# Side-chain swaps in a minibinder against a streptococcal GNAT acetyltransferase

The target was a GNAT family acetyltransferase from Streptococcus.

Target sequence: MKHIYLKYLEEKDYSAWLEGFSDRLPSQSPFDDGLLDMTICTESCFADLVAKHRDFREKDQQYIWGIYDAKNGKHVGMVNLFVLARDDFQWAEIGYTIHNQFWRQGYVRAMLGELKKVSRELGFHRLEAHVDLQNIPSQNLLEQADFYLEGVRKQFQKEDQEWKDRQVFVYILD

Starting binder sequence: MSDVIKIKKRKEGDRKFVSVDLDDEYLSKQKRPFIPDDIRQYLKENLDDEELKAAFLLLQLQYGFSDPPI

Structure prediction before any mutation:
């Protein structure tokens, strides 16, 4: 299993973060952005990003981490928790991206394991991922991480002027 | 829409730069941290393919990834 850590971005993380996004490979899938021109993402742009992420977590609205390889410090991707409800729900939605040069090396599985740990520490009970019905790789990765398909939300999310179905994958934290 | 989303463009040699910011009041009304479809359509109408890719990335970096983009 890969060893990774989750870290809130800080201004000093700019170089590793930039390298991760800049080293992406050409697209291999309709679900993959591929090559990115990161020249717009200056240190000033990154500092604003860091500040925005801090504001979200201080308000308990969203928690956003960089994913880093623990052995070499490379930035592997990003992962977030969107707080849907607290109190008697303790419920969040997850989202993530892994740079395609790191695909099929066990990083998603490792990240989801660490995400469960930080989610428990933050007091959550229920995690959800909402997945496009055609995104088979994400469905498989979530199942391998012990998320289970609870159901399909019909015509749940508008995308490209169409109401799209979404699968709801769930992990219940103890 | 131009009062909700600000697009800044800059050209340096052959490279194009774009940045996108959403209005804080508009954001406070959005309960899900993903790019709303009306924002996506507005960006498609105002940006070419290369600029659009950068704009979507910057918005996702700012506001989180709600549906695995891959």
């Amino acid at each position: 299993m890969k060893h990774i850590y989750l870290k809130y971005l800080e201004e000093k993380d700019y170089s590793a973060w930039l390298e991760g996004f800049s080293d992406r490979l050409p697209s291999q899938s309709p679900f993959d952005d591929g090559l990115l021109d990161m020249t717009i993402c200056t240190e000033s742009c990154f500092a604003d990003l860091v500040a925005k992420h801090r504001d979200f977590r201080e308000k308990d609205q969203q928690y956003i981490w960089g994913i880093y390889d623990a052995k070499n410090g490379k930035h592997v991707g990003m992962v977030n928790l969107f707080v849907l409800a607290r109190d008697d729900f303790q419920w969040a939605e997850i989202g993530y991206t892994i740079h395609n040069q790191f695909w099929r090396q066990g990083y998603v599985r490792a990240m989801l394991g660490e995400l469960k740990k930080v989610s428990r520490e933050l007091g959550f009970h229920r995690l959800e991922a909402h997945v496009d019905l055609q995104n088979i790789p994400s469905q498989n990765l979530l199942e391998q991480a012990d998320f289970y398909l609870e159901g399909v939300r019909k015509q749940f999310q508008k995308e490209d002027q169409e109401w799209k179905d979404r699968q709801v994958f769930v992990y219940i934290l103890d | 829409m131009s009062d909700v989303i600000k697009i800044k463009k800059r050209k340096e040699g052959d490279r194009k730069f774009v940045s996108v910011d959403l209005d804080d009041e508009y954001l406070s009304k959005q309960k899900r941290p993903f790019i709303p479809d009306d924002i996506r359509q507005y960006l498609k109408e105002n940006l070419d393919d290369e600029e659009l890719k950068a704009a979507f990335l910057l918005l996702q970096l700012q506001y989180g990834f709600s549906d695995p983009p891959i």

All structures and all effects of sequence changes were inferred from computational predictions, and none was measured.

## Design 1: R32G and P68K

Binder loop residue R32 lay against target F156 and formed a salt bridge with target E93, but also sat near the like charge of target R153. P68, in the binder's C-terminal tail, rested on target Y96. The prediction for the pair was that binding rose sharply.

G32 only grazed target F82 and E93, while K68 formed a salt bridge with target E159. Further bridges appeared from binder D21 to target K52 and from binder R40 to target D160. Relief of repulsion and better charge pairing may both have contributed. This design became the baseline.

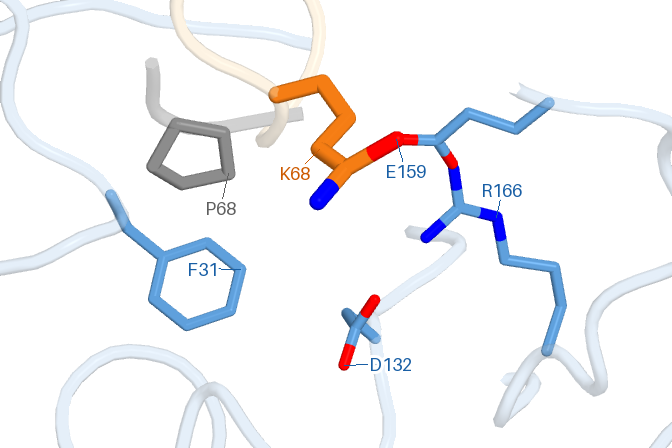
P68K near target F31, D132, E159 and R166, with the old binder laid onto the new pose, the old side chain in gray, the new in orange and target residues in blue. The close-ups each come from a single predicted structure, whose polar contacts are dashed; the text goes by what most predictions agree on, which may be fewer bonds.

## Design 2: F17M and D21N

On the binder's second strand, F17 brushed target T39 and D21 paired with target K52. This variant was expected to bind far more weakly than the baseline.

No reliable pose emerged, so the contacts could not explain the loss or assign it to either swap. The baseline was kept.

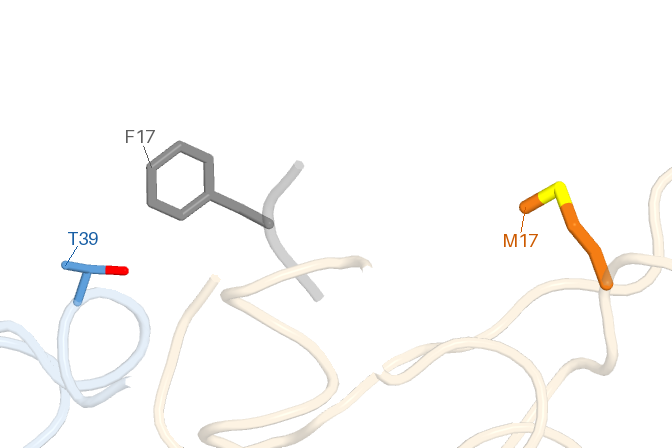
F17M beside target T39, with the variant laid onto the earlier design's pose.

## Design 3: D37K and D67W

D37, in the binder's second helix, lay along target K158, E159 and D160 and hydrogen-bonded to the backbone of target D160 and Q161. In the tail, D67 bonded to the target's D132 backbone and N135 and formed a salt bridge with target R166. Compared with the baseline, these swaps produced much looser predicted binding.

K37 found no stable contact, W67 settled on target M78, Y96 and T97, and the pose shifted. Binder R40 lost its bridge to target D160, and binder Q41 left target Q161. Both aspartates probably served as anchors by accepting hydrogen bonds, a role neither new side chain could fill. Neither swap was retained.

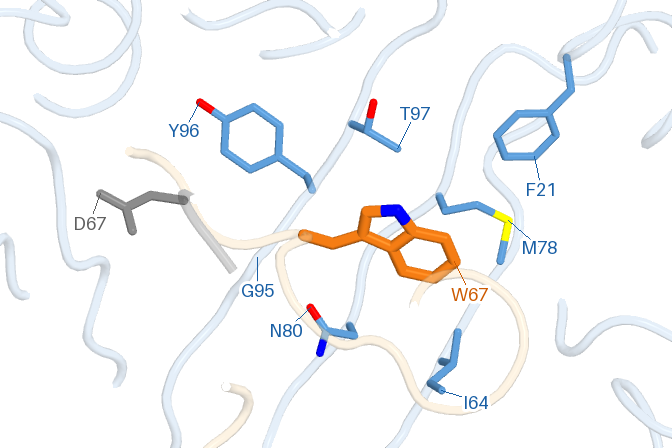
D67W near target M78, Y96 and T97, with the old binder laid onto the new pose.

## Design 4: R40Y and G64Q

Binder R40, in the second helix, formed a salt bridge with target D160. G64, just past the third helix, lightly touched target Q62, I64 and N80. Given these swaps, the model expected greatly diminished binding.

Y40 scarcely reached target D160. Q64 pressed against target I64, and neighboring binder F65 lost its backbone hydrogen bond to target N80. A side chain at position 64 may have crowded a close approach that glycine allowed, although the missing salt bridge could also have mattered. The baseline stood.

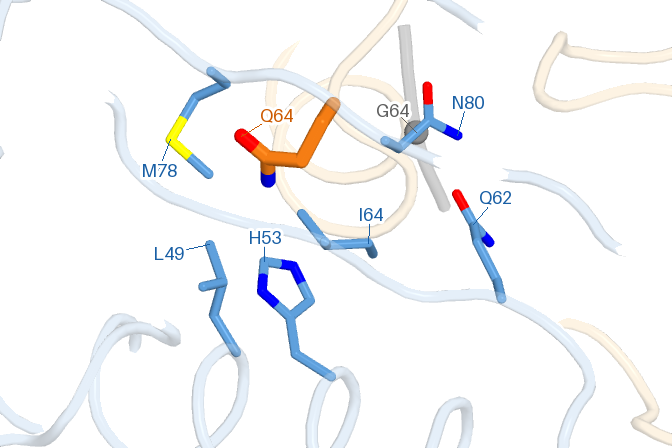
G64Q among target H53, Q62, I64 and N80.

## Design 5: F34Y and Y63S

Binder loop residue F34 skimmed target Q157. Y63, in the third helix, lay against target K52 and F56 and made a backbone hydrogen bond to target Q62. The computed verdict on binding was unfavorable.

Y34 made fuller contact with target Q157. S63 kept the backbone bond and the contact with target F56 but lost target K52, and binder F65 again lost its bond to target N80. Serine probably covered this surface less well than an aromatic ring, though its effect was not isolated. Both swaps were dropped.

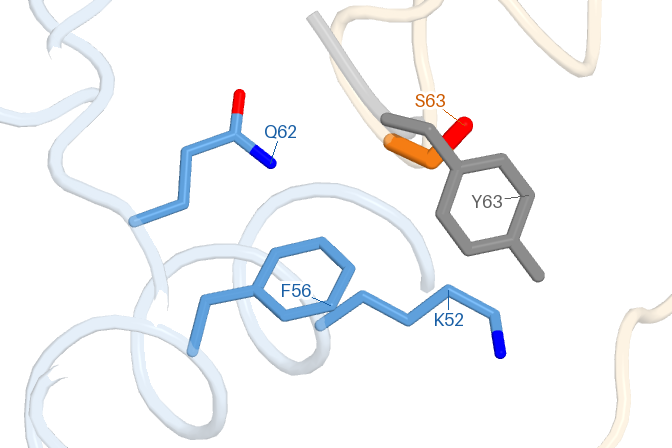
Y63S beside target K52, F56 and Q62.

## Design 6: S66E and D67G

In the binder's tail, S66 made marginal contact with target Y96, while D67 held its polar links to target D132, N135 and R166. In the computed evaluation, the pair hurt binding.

E66 lay against target G95 and hydrogen-bonded to the backbone of target Y96, but G67 made no lasting contact. The new bond apparently did not make up for the aspartate's network, and glycine may also have loosened the tail. The baseline was unchanged.

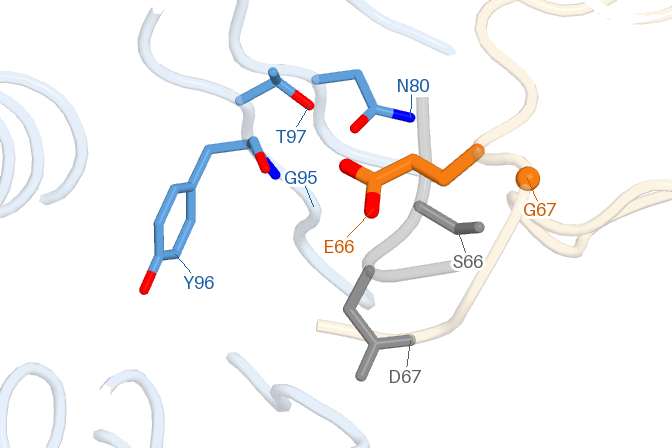
D67G and S66E near target N80, G95, Y96 and T97, with the old binder laid onto the new pose.

## Design 7: F34Q and A54T

Binder F34 had only its glancing contact with target Q157, and A54, in the third helix, rested on target I40. The model's call for these swaps was that binding went up.

Q34 fitted against target Q157 and hydrogen-bonded to target R166, while T54 stayed on target I40. The pose shifted, bringing binder K31 onto target L84 and binder Q41 into a hydrogen bond with target D160, though binder R40 lost its salt bridge and F65 some of its packing. An amide plausibly suited this polar patch better than a phenyl ring, but the swaps were not tested separately. Both entered the baseline.

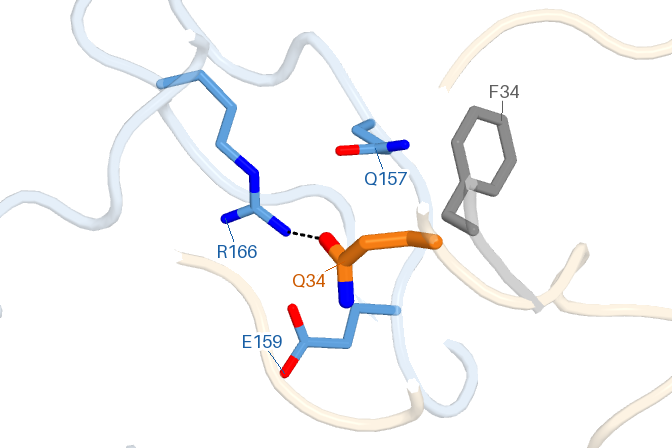
F34Q beside target Q157, E159 and R166.

## Design 8: P33F and D37Y

Binder loop residue P33 sat on target strand residues F82, E93 and G95, and binder D37 still bonded to the backbone of target D160 and Q161. Binding of this variant was expected to be far weaker than the baseline's.

F33 extended its contacts to target N80 and I94. Y37 touched target K158 and D160 without the backbone bonds, and binder Q41 lost its hydrogen bonds to target D160 and Q161. As with D37K, disruption of this polar network was a likely cause, although bulk at position 33 may have added to it. The design was set aside.

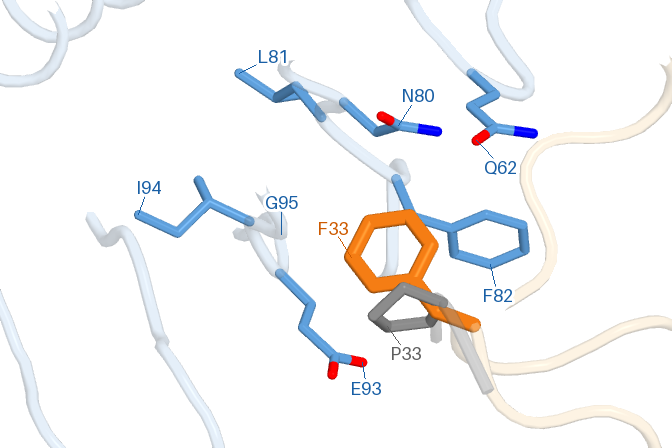
P33F among target N80, F82, E93, I94 and G95.

## Design 9: T54Q and Q62L

In the binder's third helix, T54 contacted target I40 and Q62 contacted target K52. Relative to the baseline, the two swaps produced tighter modelled binding.

Q54 only grazed target I40, whereas L62 lay against both L49 and K52 of the target. Leucine may have offered a better nonpolar match to L49 and the lysine's hydrocarbon stem, but the contact changes were small and did not establish which swap mattered. Both were carried into the new baseline.

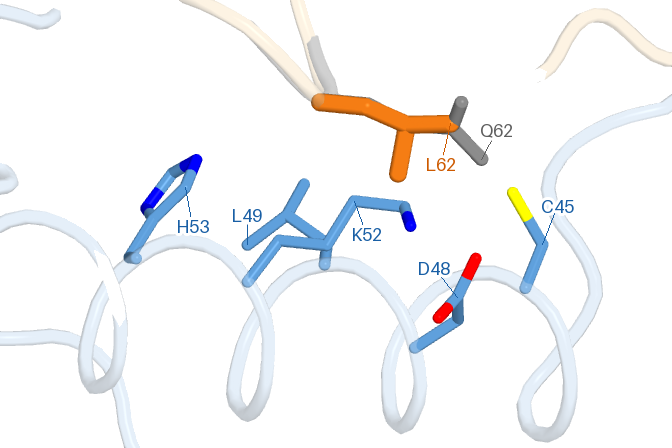
Binder Q62L near target D48, L49, K52 and H53.

## Design 10: P33K and I70M

Binder P33 rested on target F82, E93 and G95. The terminal I70 lay against target Y96 and V131 and shared a backbone-to-backbone hydrogen bond with target D132. With these swaps, the model expected diminished binding.

K33 lost contact with target E93, despite their opposite charges. M70 kept the isoleucine's contacts and added target A129 and a backbone bond to target N135. Elsewhere, binder Q41 lost its bond to target D160, and binder D67 approached the like charge of target D33. Losing proline's rigidity may have outweighed the added contacts. The baseline was retained.

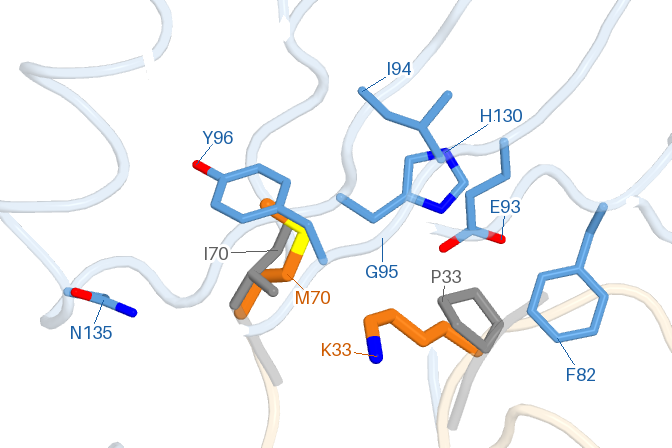
I70M and P33K with target F82, E93, G95, Y96 and N135.

## Design 11: L62W and I70W

Binder L62 touched target L49 and K52, and binder I70 touched target Y96 and V131. For the two tryptophans, the predicted verdict on binding was unfavorable.

W62 lay on target C45, D48 and L49, having left K52. W70 contacted target G95 and Y96 and kept its backbone bond, but lost target V131. Binder K68 also lost a hydrogen bond to the backbone of target P30. One or both rings were probably too large for the sites they inherited. Neither was kept.

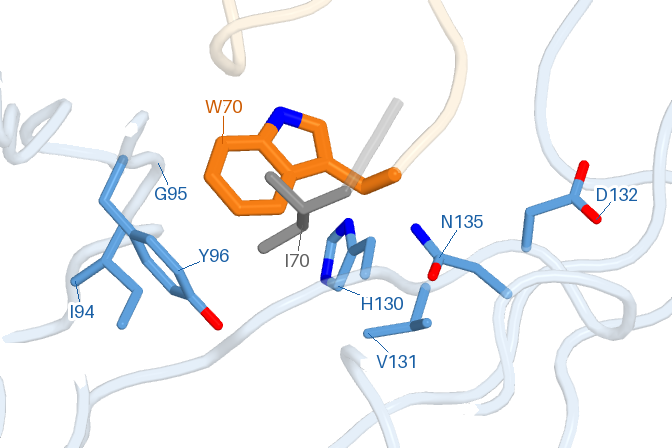
I70W near target G95, Y96, V131 and D132.

## Design 12: L57V and L61K

On the binder's third helix, L57 lay against target L36 and M38. L61 contacted target W17 and F21 and made a backbone hydrogen bond to target H53. When modelled, these swaps hurt binding severely.

V57 touched target I40 instead. K61 kept the leucine's contacts and added target M38 and L49, but this placed a charge among nonpolar residues with no salt bridge to offset it. The cost of stripping water from lysine, perhaps with valine's shorter reach, was the likely reason. The baseline stood.

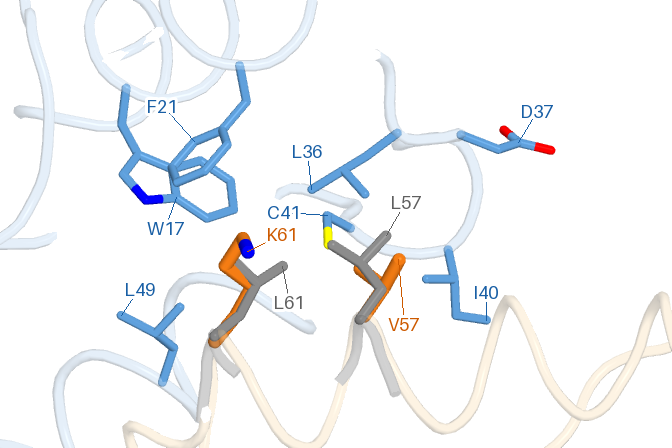
L61K and L57V among target W17, F21, L36, I40 and L49.

## Design 13: L61F and L62A

Binder L61 faced target W17 and F21, and its neighbor L62 faced target L49 and K52. The call for this pair was that predicted binding stayed about flat.

F61 retained the leucine's contacts and reached target M38 and C41, while A62 touched only target K52. Phenylalanine appeared to suit the nonpolar patch where lysine had not. Either both swaps were tolerated or a gain from one offset a loss from the other. Neither was carried forward.

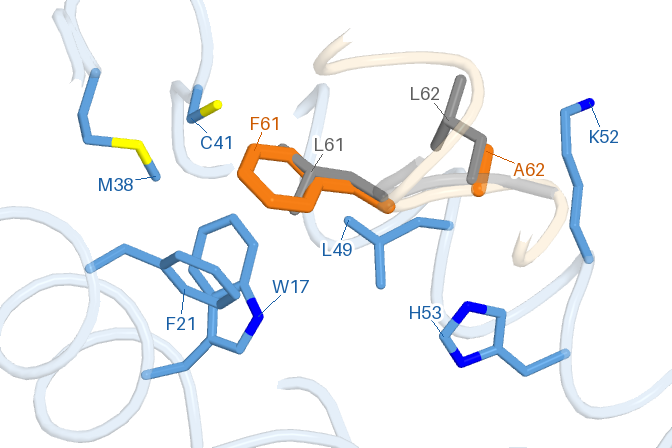
L61F and L62A with target W17, F21, M38, C41, L49 and K52.

## Design 14: F17N and D21Y

In this baseline, binder F17 lay on target T39 and I40, and binder D21 formed its salt bridge with target K52. The variant was expected to bind roughly on par with the baseline.

N17 only brushed target I40, and Y21 had no consistent contact. Binder D24 took over the bridge to target K52, which may have compensated. Neither original residue therefore seemed essential, leaving the large predicted loss with F17M and D21N unexplained. The baseline did not change.

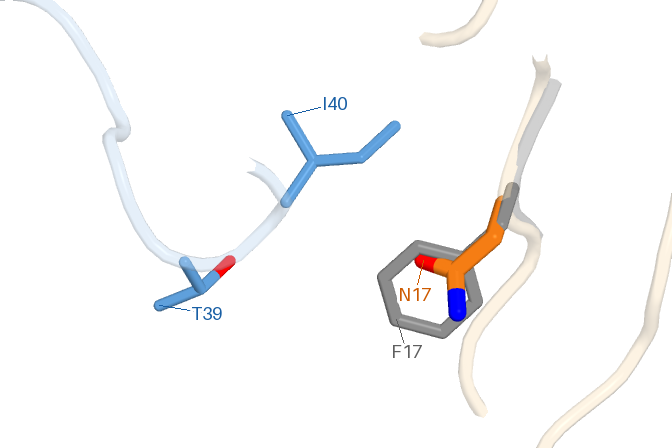
F17N beside target T39 and I40.

## Design 15: P33V and L62K

Binder P33 contacted target F82, E93 and G95, and binder L62 contacted target L49 and K52. Set against the baseline, the swaps produced about equivalent predicted binding.

V33 lay against target E93 and made a backbone hydrogen bond to it. K62 kept both of the leucine's partners, presumably through its hydrocarbon stem, and added a backbone bond to target H53. Compact valine seemed a workable substitute for proline, and position 62 seemed more tolerant of charge than position 61. The baseline was kept.

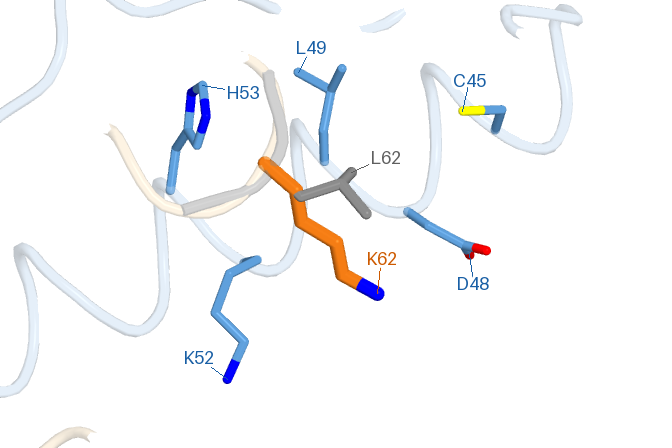
L62K near target D48, L49, K52 and H53.

## The final design and what the target favored

Design 9 was the best overall and was predicted to bind far better than the start. It carried R32G, F34Q, A54Q (by way of T54), Q62L and P68K.

Final binder sequence: MSDVIKIKKRKEGDRKFVSVDLDDEYLSKQKGPQIPDDIRQYLKENLDDEELKQAFLLLQLLYGFSDKPI

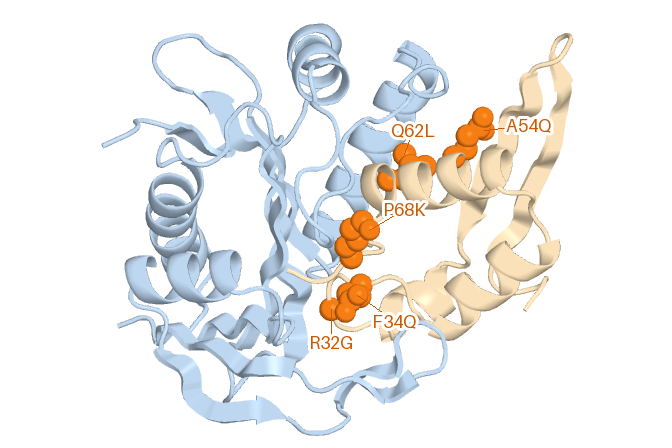
The whole final complex, with the target in pale blue, the binder in pale orange and side chains that differ from the start as orange spheres.

Because swaps always came in pairs, preferences at single positions remained inferences. The predictions favored a nonpolar face on the binder's third helix: L57 and L58 against target L36, M38 and I40, leucine or phenylalanine at 61 against target W17 and F21, and tyrosine at 63 over target K52 and F56. Position 62 was more permissive, with leucine, alanine and lysine all appearing in comparable designs.

Along target Q157 to Q161, the predictions favored precise hydrogen bonding. Binder D37 engaged the target backbone despite the nearby negative charge of target D160, supported by binder Q41 and K44. In the preceding binder loop, the favored residues were glycine at 32, compact proline or valine at 33, and glutamine at 34 to reach target R166. The favored tail had G64 close to target N80, aspartate at 67, lysine at 68 beside target F31, D32 and D33, and isoleucine at 70 on target Y96 and V131.

The predictions disfavored designs that replaced either aspartate at binder positions 37 and 67, put a charge at 61, shortened 57 or 63, or placed long or bulky side chains at 33, 64 or 70. Several of these made new contacts and still ranked lower, suggesting that chemical fit mattered more than added contact.